Scientist: A phenylalanine near the start of the target chain presents its ring from a helix, at a site that also holds small polar and charged side chains. The target is acyl carrier protein from Streptococcus, and the binder is an antibody Fv.

The target sequence is: MIFNKMAEVVRGQVKNPDLTLTTSMDIQKDLGLDSIELVELIIDLEEAFQLSIPDEDVEDLASLGELADYLNNRIN

The starting design is: VH: QVQLVQSGAEVKKPGASVKVSCKGSGYTLEYPVYHWVRQAPGQRLEWIGEIDTEFLEPYYNQKFKGRVTLTVDISASTAYMELSSLRSEDTAVYYCARAGGESYHSGTLGVWGQGTLVTVSS VL: DVVMTQSPLSLPVTPGEPASISCRSSQSLLHRKRNSLLNWYLQKPGQSPQLLIYGVSNRASGVPDRFSGSGSGTDFTLKISRVEAEDVGVYYCMQSFEFPYTFGQGTKVEIK

Structure prediction before any mutation:
Amino acid sequence: MIFNKMAEVVRGQVKNPDLTLTTSMDIQKDLGLDSIELVELIIDLEEAFQLSIPDEDVEDLASLGELADYLNNRIN
Amino acid sequence: QVQLVQSGAEVKKPGASVKVSCKGSGYTLEYPVYHWVRQAPGQRLEWIGEIDTEFLEPYYNQKFKGRVTLTVDISASTAYMELSSLRSEDTAVYYCARAGGESYHSGTLGVWGQGTLVTVSS
Amino acid sequence: DVVMTQSPLSLPVTPGEPASISCRSSQSLLHRKRNSLLNWYLQKPGQSPQLLIYGVSNRASGVPDRFSGSGSGTDFTLKISRVEAEDVGVYYCMQSFEFPYTFGQGTKVEIK
């Protein structure tokens, strides 16, 4: 599933691998990422999903749920 | 269209547990986040926690951590809240809620269940 | 926890006149790109809460345009341009920016 693959990438980026992940969490604030780490997360997602993710698309995504929907729409 | 229908009122003794169900209906259940909120008599609304159908890990308000369990039966479109070690101050109306069709922020509670009164008395 | 403080807590109104409810958060709700996750609900007597305003200023479906929301950061306002009898009930602001999500105390609007 898209969520499992996305979650694996996210857990590789966050400092606490036991962090409870929910679709409500903000992709930066609730994951504890600074701006550089957010960029690194996006790059890792691009590699994992074989996509190019424009910066303006990232700016429109707030939550992990929105990110998952975005990725799902891009691969289908 | 989207509706949340909760199980009926419960009367419990201190120390018991209660499990409230919340059945969703309507088409827009893809990636729902179910929230639970309670309202004690004369008090403000109080968020208990949330659970989604994707990560399936609940996020709890720390006030209730250790006493509350949130689960989802995806095939039945039903969320559950179980609260254990009940006390008289747990007497409240318990609501389930989720985002409506006009918002993707899961914390925007656009659809609410009818509420379930839980009374804890000796 | 983010504390949400509403004022007034009781608001008697005359039908046809404006009403204004204040909500203040103990910390900034500013988001990096979007409107703050600050929502308003109305709980009419004997009913479940219903969403009025989301993201500070967006009216939920079916909500009359006499309801408007504004504010930023820590200070938010719900306005009713012309109160109607059906608007009675308790109004709550809610932040869904930081866990745990929290509500204000409620503002009881009633016809005087």
């Amino acid at each position: 599933m898209i969520f499992n693959k996305m979650a694996e990438v996210v857990r590789g980026q966050v400092k606490n691998p036991d962090l409870t992940l929910t679709t409500s969490m903000d992709i930066q604030k609730d994951l504890g990422l600074d701006s550089i780490e957010l960029v690194e997360l996006i790059i890792d997602l691009e590699e994992a999903f074989q996509l190019s993710i424009p910066d303006e698309d990232v700016e429109d995504l707030a939550s992990l749920g929105e990110l998952a929907d975005y990725l799902n729409n891009r691969i289908n | 269209q989207v509706q949340l229908v909760q199980s009926g009122a419960e009367v419990k003794k201190p120390g018991a547990s209660v499990k409230v169900s919340c059945k969703g209906s309507g088409y827009t259940l893809e990636y729902p986040v179910y929230h639970w909120v309670r309202q004690a008599p004369g008090q403000r609304l109080e968020w208990i926690g949330e659970i989604d159908t994707e990560f399936l890990e609940p996020y709890y308000n720390q006030k209730f951590k250790g006493r509350v369990t949130l689960t989802v039966d995806i095939s039945a479109s039903t969320a559950y809240m179980e609260l254990s070690s009940l006390r008289s101050e747990d007497t409240a109306v318990y609501y389930c809620a989720r985002a409506g069709g006009e918002s993707y922020h899961s914390g925007t509670l656009g659809v609410w269940g009818q509420g379930t009164l839980v009374t804890v008395s000796s | 926890d983010v504390v949400m403080t509403q004022s007034p807590l009781s608001l008697p109104v005359t039908p046809g006149e404006p009403a204004s409810i204040s909500c203040r958060s103990s910390q900034s709700l500013l988001h990096r790109k979007r409107n703050s996750l600050l929502n308003w609900y109305l709980q009419k007597p004997g009913q479940s809460p219903q969403l009025l305003i989301y993201g500070v200023s967006n009216r939920a479906s079916g909500v009359p345009d006499r309801f408007s929301g504004s504010g930023s950061g820590t200070d938010f306002t719900l306005k009713i341009s012309r109160v109607e009898a059906e608007d009675v009930g308790v109004y709550y602001c809610m932040q869904s920016f930081e866990f745990p999500y929290t509500f204000g105390q409620g503002t009881k609007v009633e016809i005087k």

How should I read the comparisons?

Colleague: The structures are models and the binding effects are computed from them, so neither is measured. H: and L: mark the binder's heavy and light chains, and target residues have no prefix. Numbering runs sequentially along each chain. Each round is compared with the parent, the best design so far.

Scientist: What does L:F97E do?

Colleague: L:Phe97, in CDR-L3, rests against Lys29 and shares a backbone hydrogen bond with it. The mutation is predicted to impair binding. The variant has no reliable pose, but the ring's packing may be worth more than an opposite charge near that lysine.

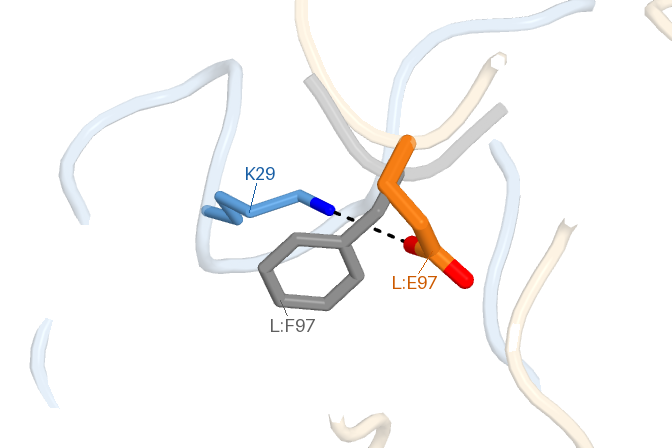
L:F97E is shown beside Lys29, with the old side chain gray, the new one orange and the target blue. These views use one predicted model apiece and draw its polar contacts as dashes; the discussion ignores those that don't recur across predictions.

Scientist: How about H:F55Y/H:E57N/L:R32E?

Colleague: In CDR-H2, H:Phe55 nestles among Phe3, Met6, Leu21, Thr22, Thr23 and Leu64, while H:Glu57 forms a salt bridge with Arg11. In CDR-L1, L:Arg32 pairs with Asp26, touches Gln28 and hydrogen-bonds to the Leu61 backbone. The combination is computed to be unfavorable. Its contacts are uncertain. Placing an acid beside Asp26 could cause repulsion, though the three effects cannot be separated.

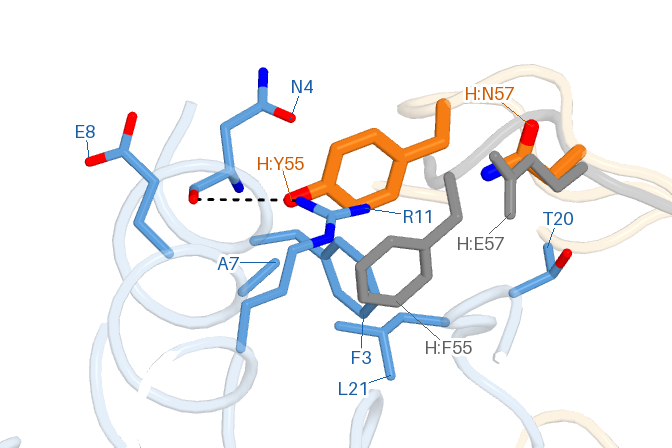
H:F55Y/H:E57N is shown with Phe3, Ala7, Arg11 and Leu21.

Scientist: And H:F55D alone?

Colleague: This replaces the ring that sits against Phe3, Met6, Leu21 and Leu64, and it is expected to reduce affinity. The aspartate cannot be placed with confidence, but burying a charge among those hydrophobic side chains would probably be costly.

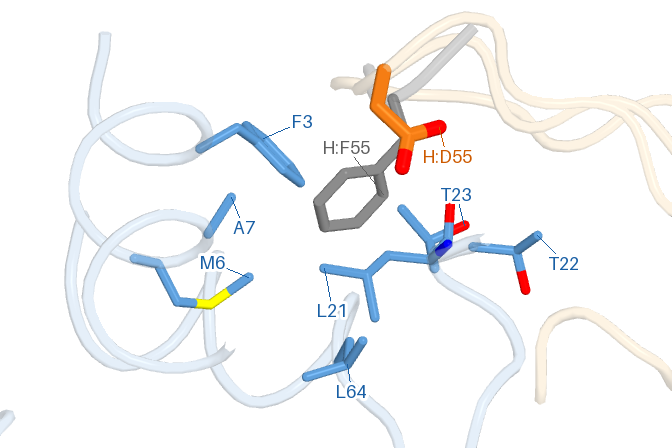
H:F55D is overlaid on the parent's pose among Phe3, Met6, Leu21 and Leu64.

Scientist: What happens with L:E98P?

Colleague: L:Glu98, in CDR-L3, makes a salt bridge with Lys29 but also lies near the like charge of Asp30. Proline is predicted to be deleterious. No dependable pose emerges. Proline removes the charge and restricts the backbone, and either might matter.

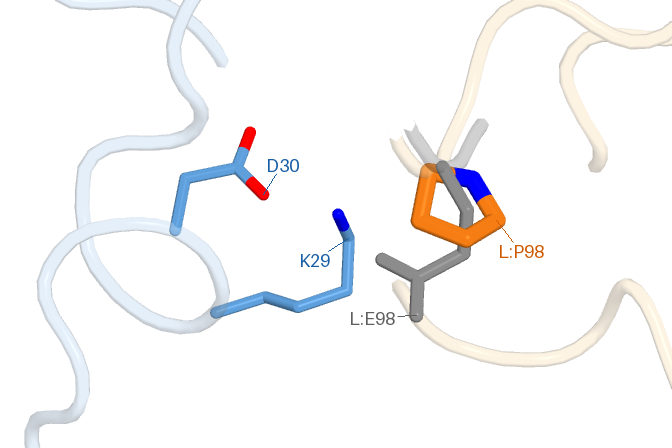
L:E98P is laid onto the parent's pose beside Lys29 and Asp30.

Scientist: What about H:Y104P/L:H31N/L:R32K?

Colleague: H:Tyr104, in CDR-H3, only grazes Glu66. In CDR-L1, L:His31 hydrogen-bonds to Asp26, the salt-bridge partner of L:Arg32. Together these mutations are predicted to be harmful. The new geometry is unresolved. Lysine keeps the charge but may not reproduce arginine's hydrogen bonds, and either of the other changes could contribute.

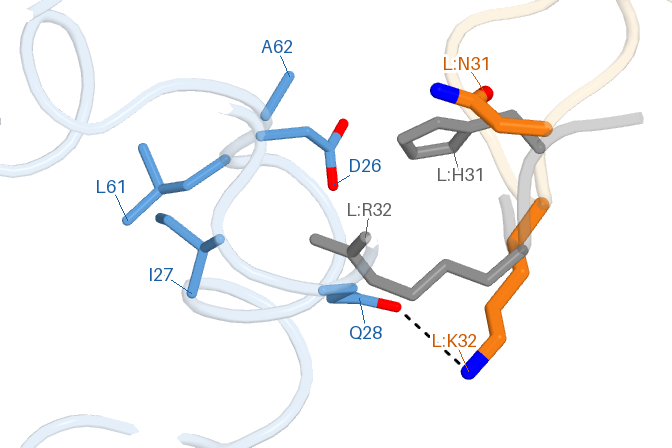
L:H31N/L:R32K appears with Asp26, Gln28 and Leu61.

Scientist: How does L:F99K fare?

Colleague: L:Phe99, in CDR-L3, lightly brushes Thr22, Ser24, Met25 and Asp30. Lysine there is predicted to impair binding. There is no trustworthy pose, and such faint contacts do not explain the result. The ring may help support the binder's own loops.

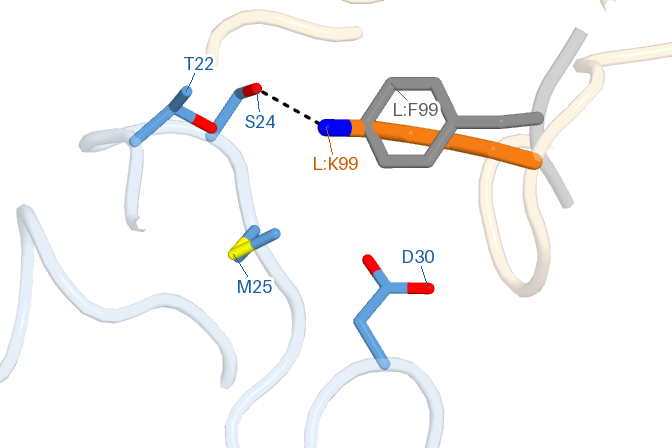
L:F99K is shown near Thr22, Ser24, Met25 and Asp30.

Scientist: And H:Y31D/L:F97N/L:Y101R?

Colleague: H:Tyr31, in CDR-H1, lies against Phe3 and Asp69. In CDR-L3, L:Phe97 contacts Lys29 and L:Tyr101 just reaches Ser24. This set is expected to reduce affinity. Its interface is uncertain. Losing three aromatic side chains could cost packing, and the new aspartate might repel Asp69.

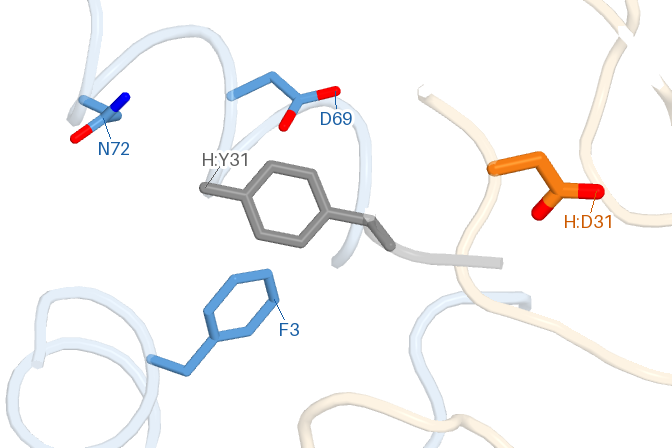
H:Y31D is superimposed on the parent's pose with Phe3, Asp69 and Asn72.

Scientist: What comes of H:P58T/H:H105Y/L:R34T?

Colleague: H:Pro58 in CDR-H2 skims Thr20, and H:His105 in CDR-H3 skims Ala62 and Glu66. L:Arg34, in CDR-L1, forms a salt bridge with Glu66, touches Ala62 and hydrogen-bonds to the Asp60 backbone. The trio is computed to be unfavorable. No clear pose results. Losing the arginine's contacts is a plausible cause, but this round does not isolate it.

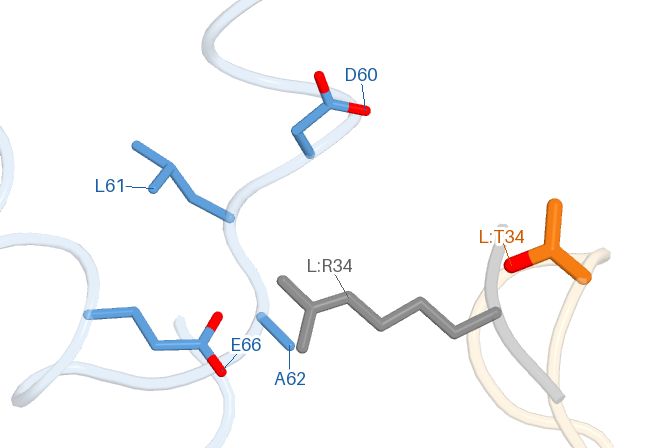
L:R34T is placed on the parent's pose near Asp60, Ala62 and Glu66.

Scientist: What does H:S106Q do?

Colleague: H:Ser106, in CDR-H3, hydrogen-bonds to Ser24. Glutamine is predicted to improve binding, so this variant becomes the parent. H:Gln106 hydrogen-bonds to the Ser24 backbone and lies against Asp26 and Ser63, suggesting that its longer side chain fills space serine cannot reach. Elsewhere, H:Glu50 gains packing with Thr22, H:Tyr104 with Glu66 and L:Phe99 with Met25, while L:Glu98 loses its salt bridge with Lys29.

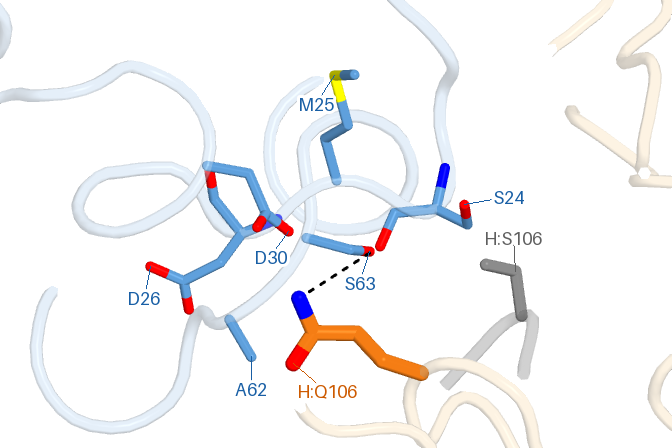
H:S106Q is shown with Ser24, Asp26 and Ser63, the old binder laid onto the new pose.

Scientist: What about H:H105Y by itself?

Colleague: In this parent, H:His105 has only glancing contact with Glu66. The mutation is predicted to be strongly deleterious. The variant's placement is unreliable, and the old contact does not account for so large an effect. Perhaps the bigger ring disturbs the shape of CDR-H3.

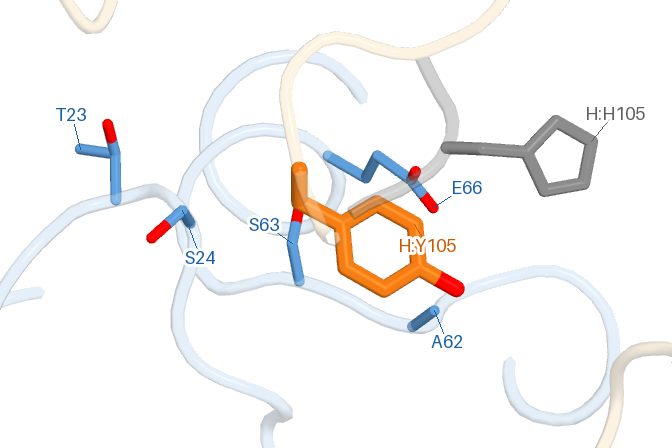
H:H105Y is overlaid on the parent's pose near Ser24, Ala62 and Glu66.

Scientist: And H:P32E/H:Y104M/L:R32G?

Colleague: H:Pro32, in CDR-H1, has no consistent target contact. H:Tyr104 now leans on Glu66, and L:Arg32 pairs with Asp26 and hydrogen-bonds to Gln28. The combination is expected to reduce affinity greatly. New contacts cannot be assigned. Every variant replacing L:Arg32 fares worse, which hints that arginine suits Asp26, but each carries other mutations too.

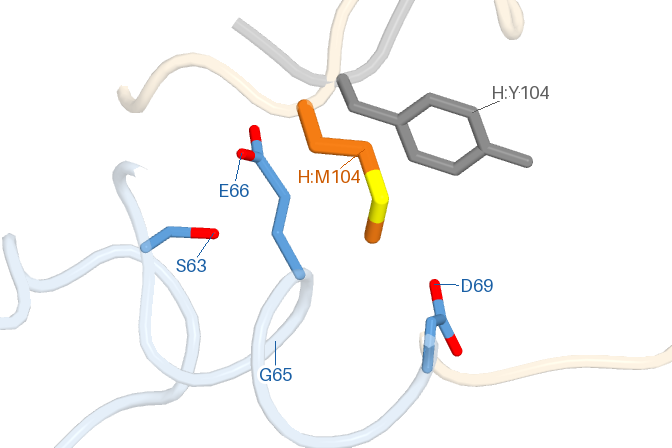
H:Y104M is laid onto the parent's pose beside Gly65, Glu66 and Asp69.

Scientist: How does H:Q106S/L:K33Y/L:E98Q compare?

Colleague: H:Gln106 contacts Ser24, Asp26 and Ser63. L:Lys33, in CDR-L1, rests on Glu59, and L:Glu98 now hardly reaches Lys29. The set is computed to be highly unfavorable. It has no convincing pose. Restoring serine presumably gives up glutamine's packing, and removing a positive charge near Glu59 may add to the cost.

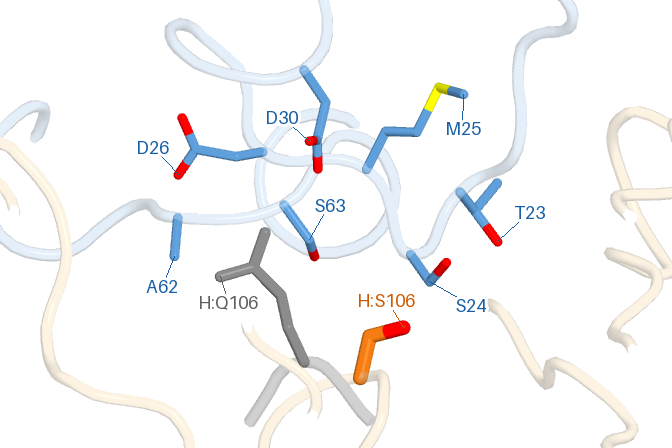
H:Q106S is superimposed on the parent's pose with Ser24, Asp26 and Ser63.

Scientist: And H:E54Y/H:Q106S/L:K33Y?

Colleague: Two of those mutations recur, joined by one at H:Glu54, which sits against Phe3 and Thr23 from CDR-H2. This variant is predicted to impair binding severely. Its contacts are also unresolved. The shared pair may underlie both results, so the effect of H:E54Y alone is unknown.

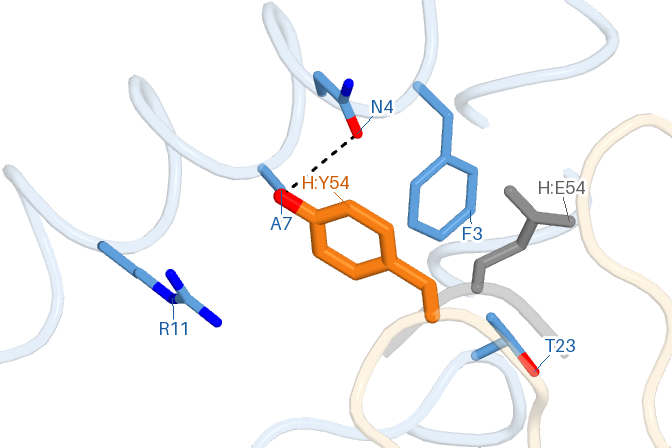
H:E54Y appears with Phe3, Ala7, Arg11 and Thr23.

Scientist: What happens with H:E57Q?

Colleague: H:Glu57 pairs with Arg11 in the starting design, but in this parent it only brushes Arg11 and the stretch from Leu19 to Thr22. Glutamine is predicted to be very harmful. No reliable pose is available, and those light contacts do not explain the size of the loss. Since glutamine keeps roughly the shape without the charge, attraction to Arg11 may still matter.

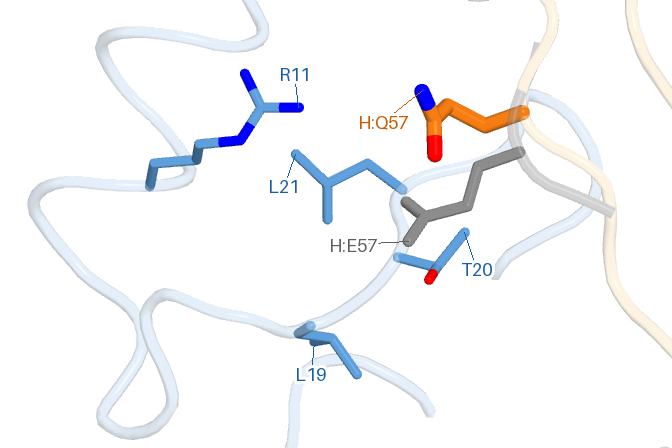
H:E57Q is shown with Arg11, Leu19, Thr20 and Leu21.

Scientist: How about H:Y31I?

Colleague: In the parent, H:Tyr31 spans Phe3, Gly65, Ala68 and Asp69. The mutation is expected to reduce affinity. Isoleucine keeps Phe3 and reaches Thr23 but lets go of the other three, while packing against Thr22 passes from H:Glu50 to H:Tyr59. A flat ring probably covers the helix surface at the small Gly65 and Ala68 better than a shorter, branched side chain.

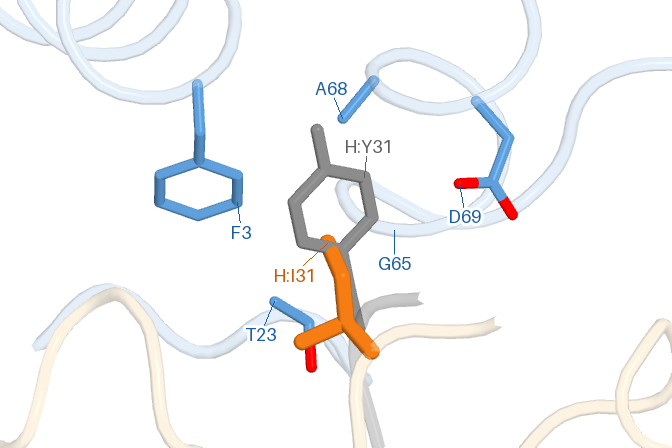
H:Y31I is shown among Phe3, Thr23, Gly65, Ala68 and Asp69.

Scientist: What does H:Y31F/H:P32L/H:E54I do?

Colleague: H:Tyr31 covers that same patch, H:Pro32 makes no lasting target contact, and H:Glu54 touches Phe3 and Thr23. The combination is expected to enhance affinity greatly, and it becomes the parent. H:Phe31 keeps the tyrosine's packing partners, H:Leu32 still lacks a steady contact, and H:Ile54 rests on Phe3.

Nearby, H:Val33 gains contact with Thr23, and H:Phe55 gains packing with Val10 and a backbone hydrogen bond with Arg11. H:Glu30 no longer sits close to the like charge of Asp69, while H:Glu50 loses its hydrogen bond and packing with Thr22. A more hydrophobic surround for Phe3 may explain the gain, but no single mutation can take the credit.

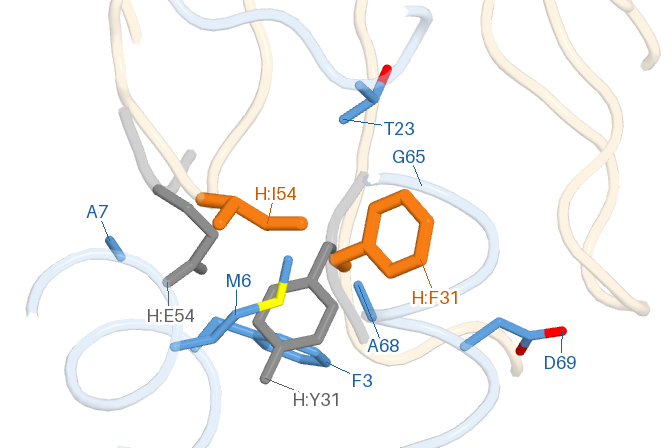
H:Y31F/H:E54I is shown with Phe3, Thr23, Ala68 and Asp69, the old binder laid onto the new pose.

Scientist: Which design comes out best overall?

Colleague: The one carrying H:Y31F/H:P32L/H:E54I/H:S106Q. These mutations are predicted to improve binding greatly over the start, and the interface is modelled with confidence.

Its sequence is: VH: QVQLVQSGAEVKKPGASVKVSCKGSGYTLEFLVYHWVRQAPGQRLEWIGEIDTIFLEPYYNQKFKGRVTLTVDISASTAYMELSSLRSEDTAVYYCARAGGESYHQGTLGVWGQGTLVTVSS VL: DVVMTQSPLSLPVTPGEPASISCRSSQSLLHRKRNSLLNWYLQKPGQSPQLLIYGVSNRASGVPDRFSGSGSGTDFTLKISRVEAEDVGVYYCMQSFEFPYTFGQGTKVEIK

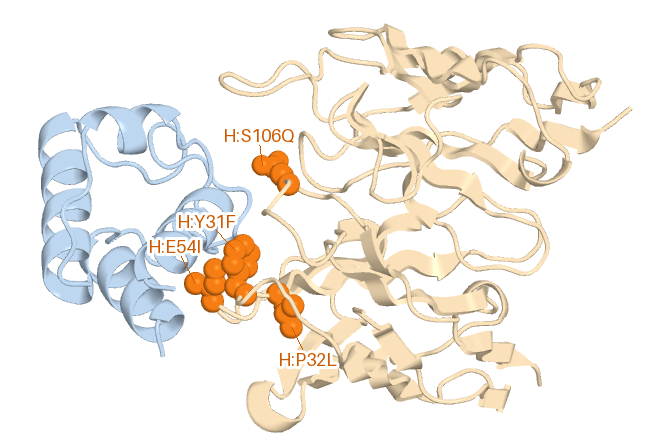
The whole final complex is shown with the target pale blue, the binder pale orange and the side chains that differ from the start as orange spheres.

Scientist: So what does this target want from a binder?

Colleague: The predictions favor hydrophobic cover around Phe3. That means an aromatic ring at H:31 extending over Gly65 and Ala68, and H:Phe55 against Ala7, Val10, Leu21 and Leu64. H:Ile54 fits the pattern, although its support, like that for H:Leu32, comes only from a combined change.

At the polar middle of the site, they favor glutamine over serine at H:106, beside Ser24. In the final model, H:Tyr104 also hydrogen-bonds with Thr23 and Asp69. Around these, they favor complementary charges: H:Glu57 for Arg11, and L:Arg32, L:Lys33 and L:Arg34 for Asp26, Glu59 and Glu66, respectively. Of those four, only H:Glu57 is changed in isolation.

They argue against an acid at H:55 or L:97, isoleucine at H:31, proline at L:98 and neutralizing H:57. They also favor keeping H:His105 and L:Phe99, since even residues with little target contact can be costly to replace.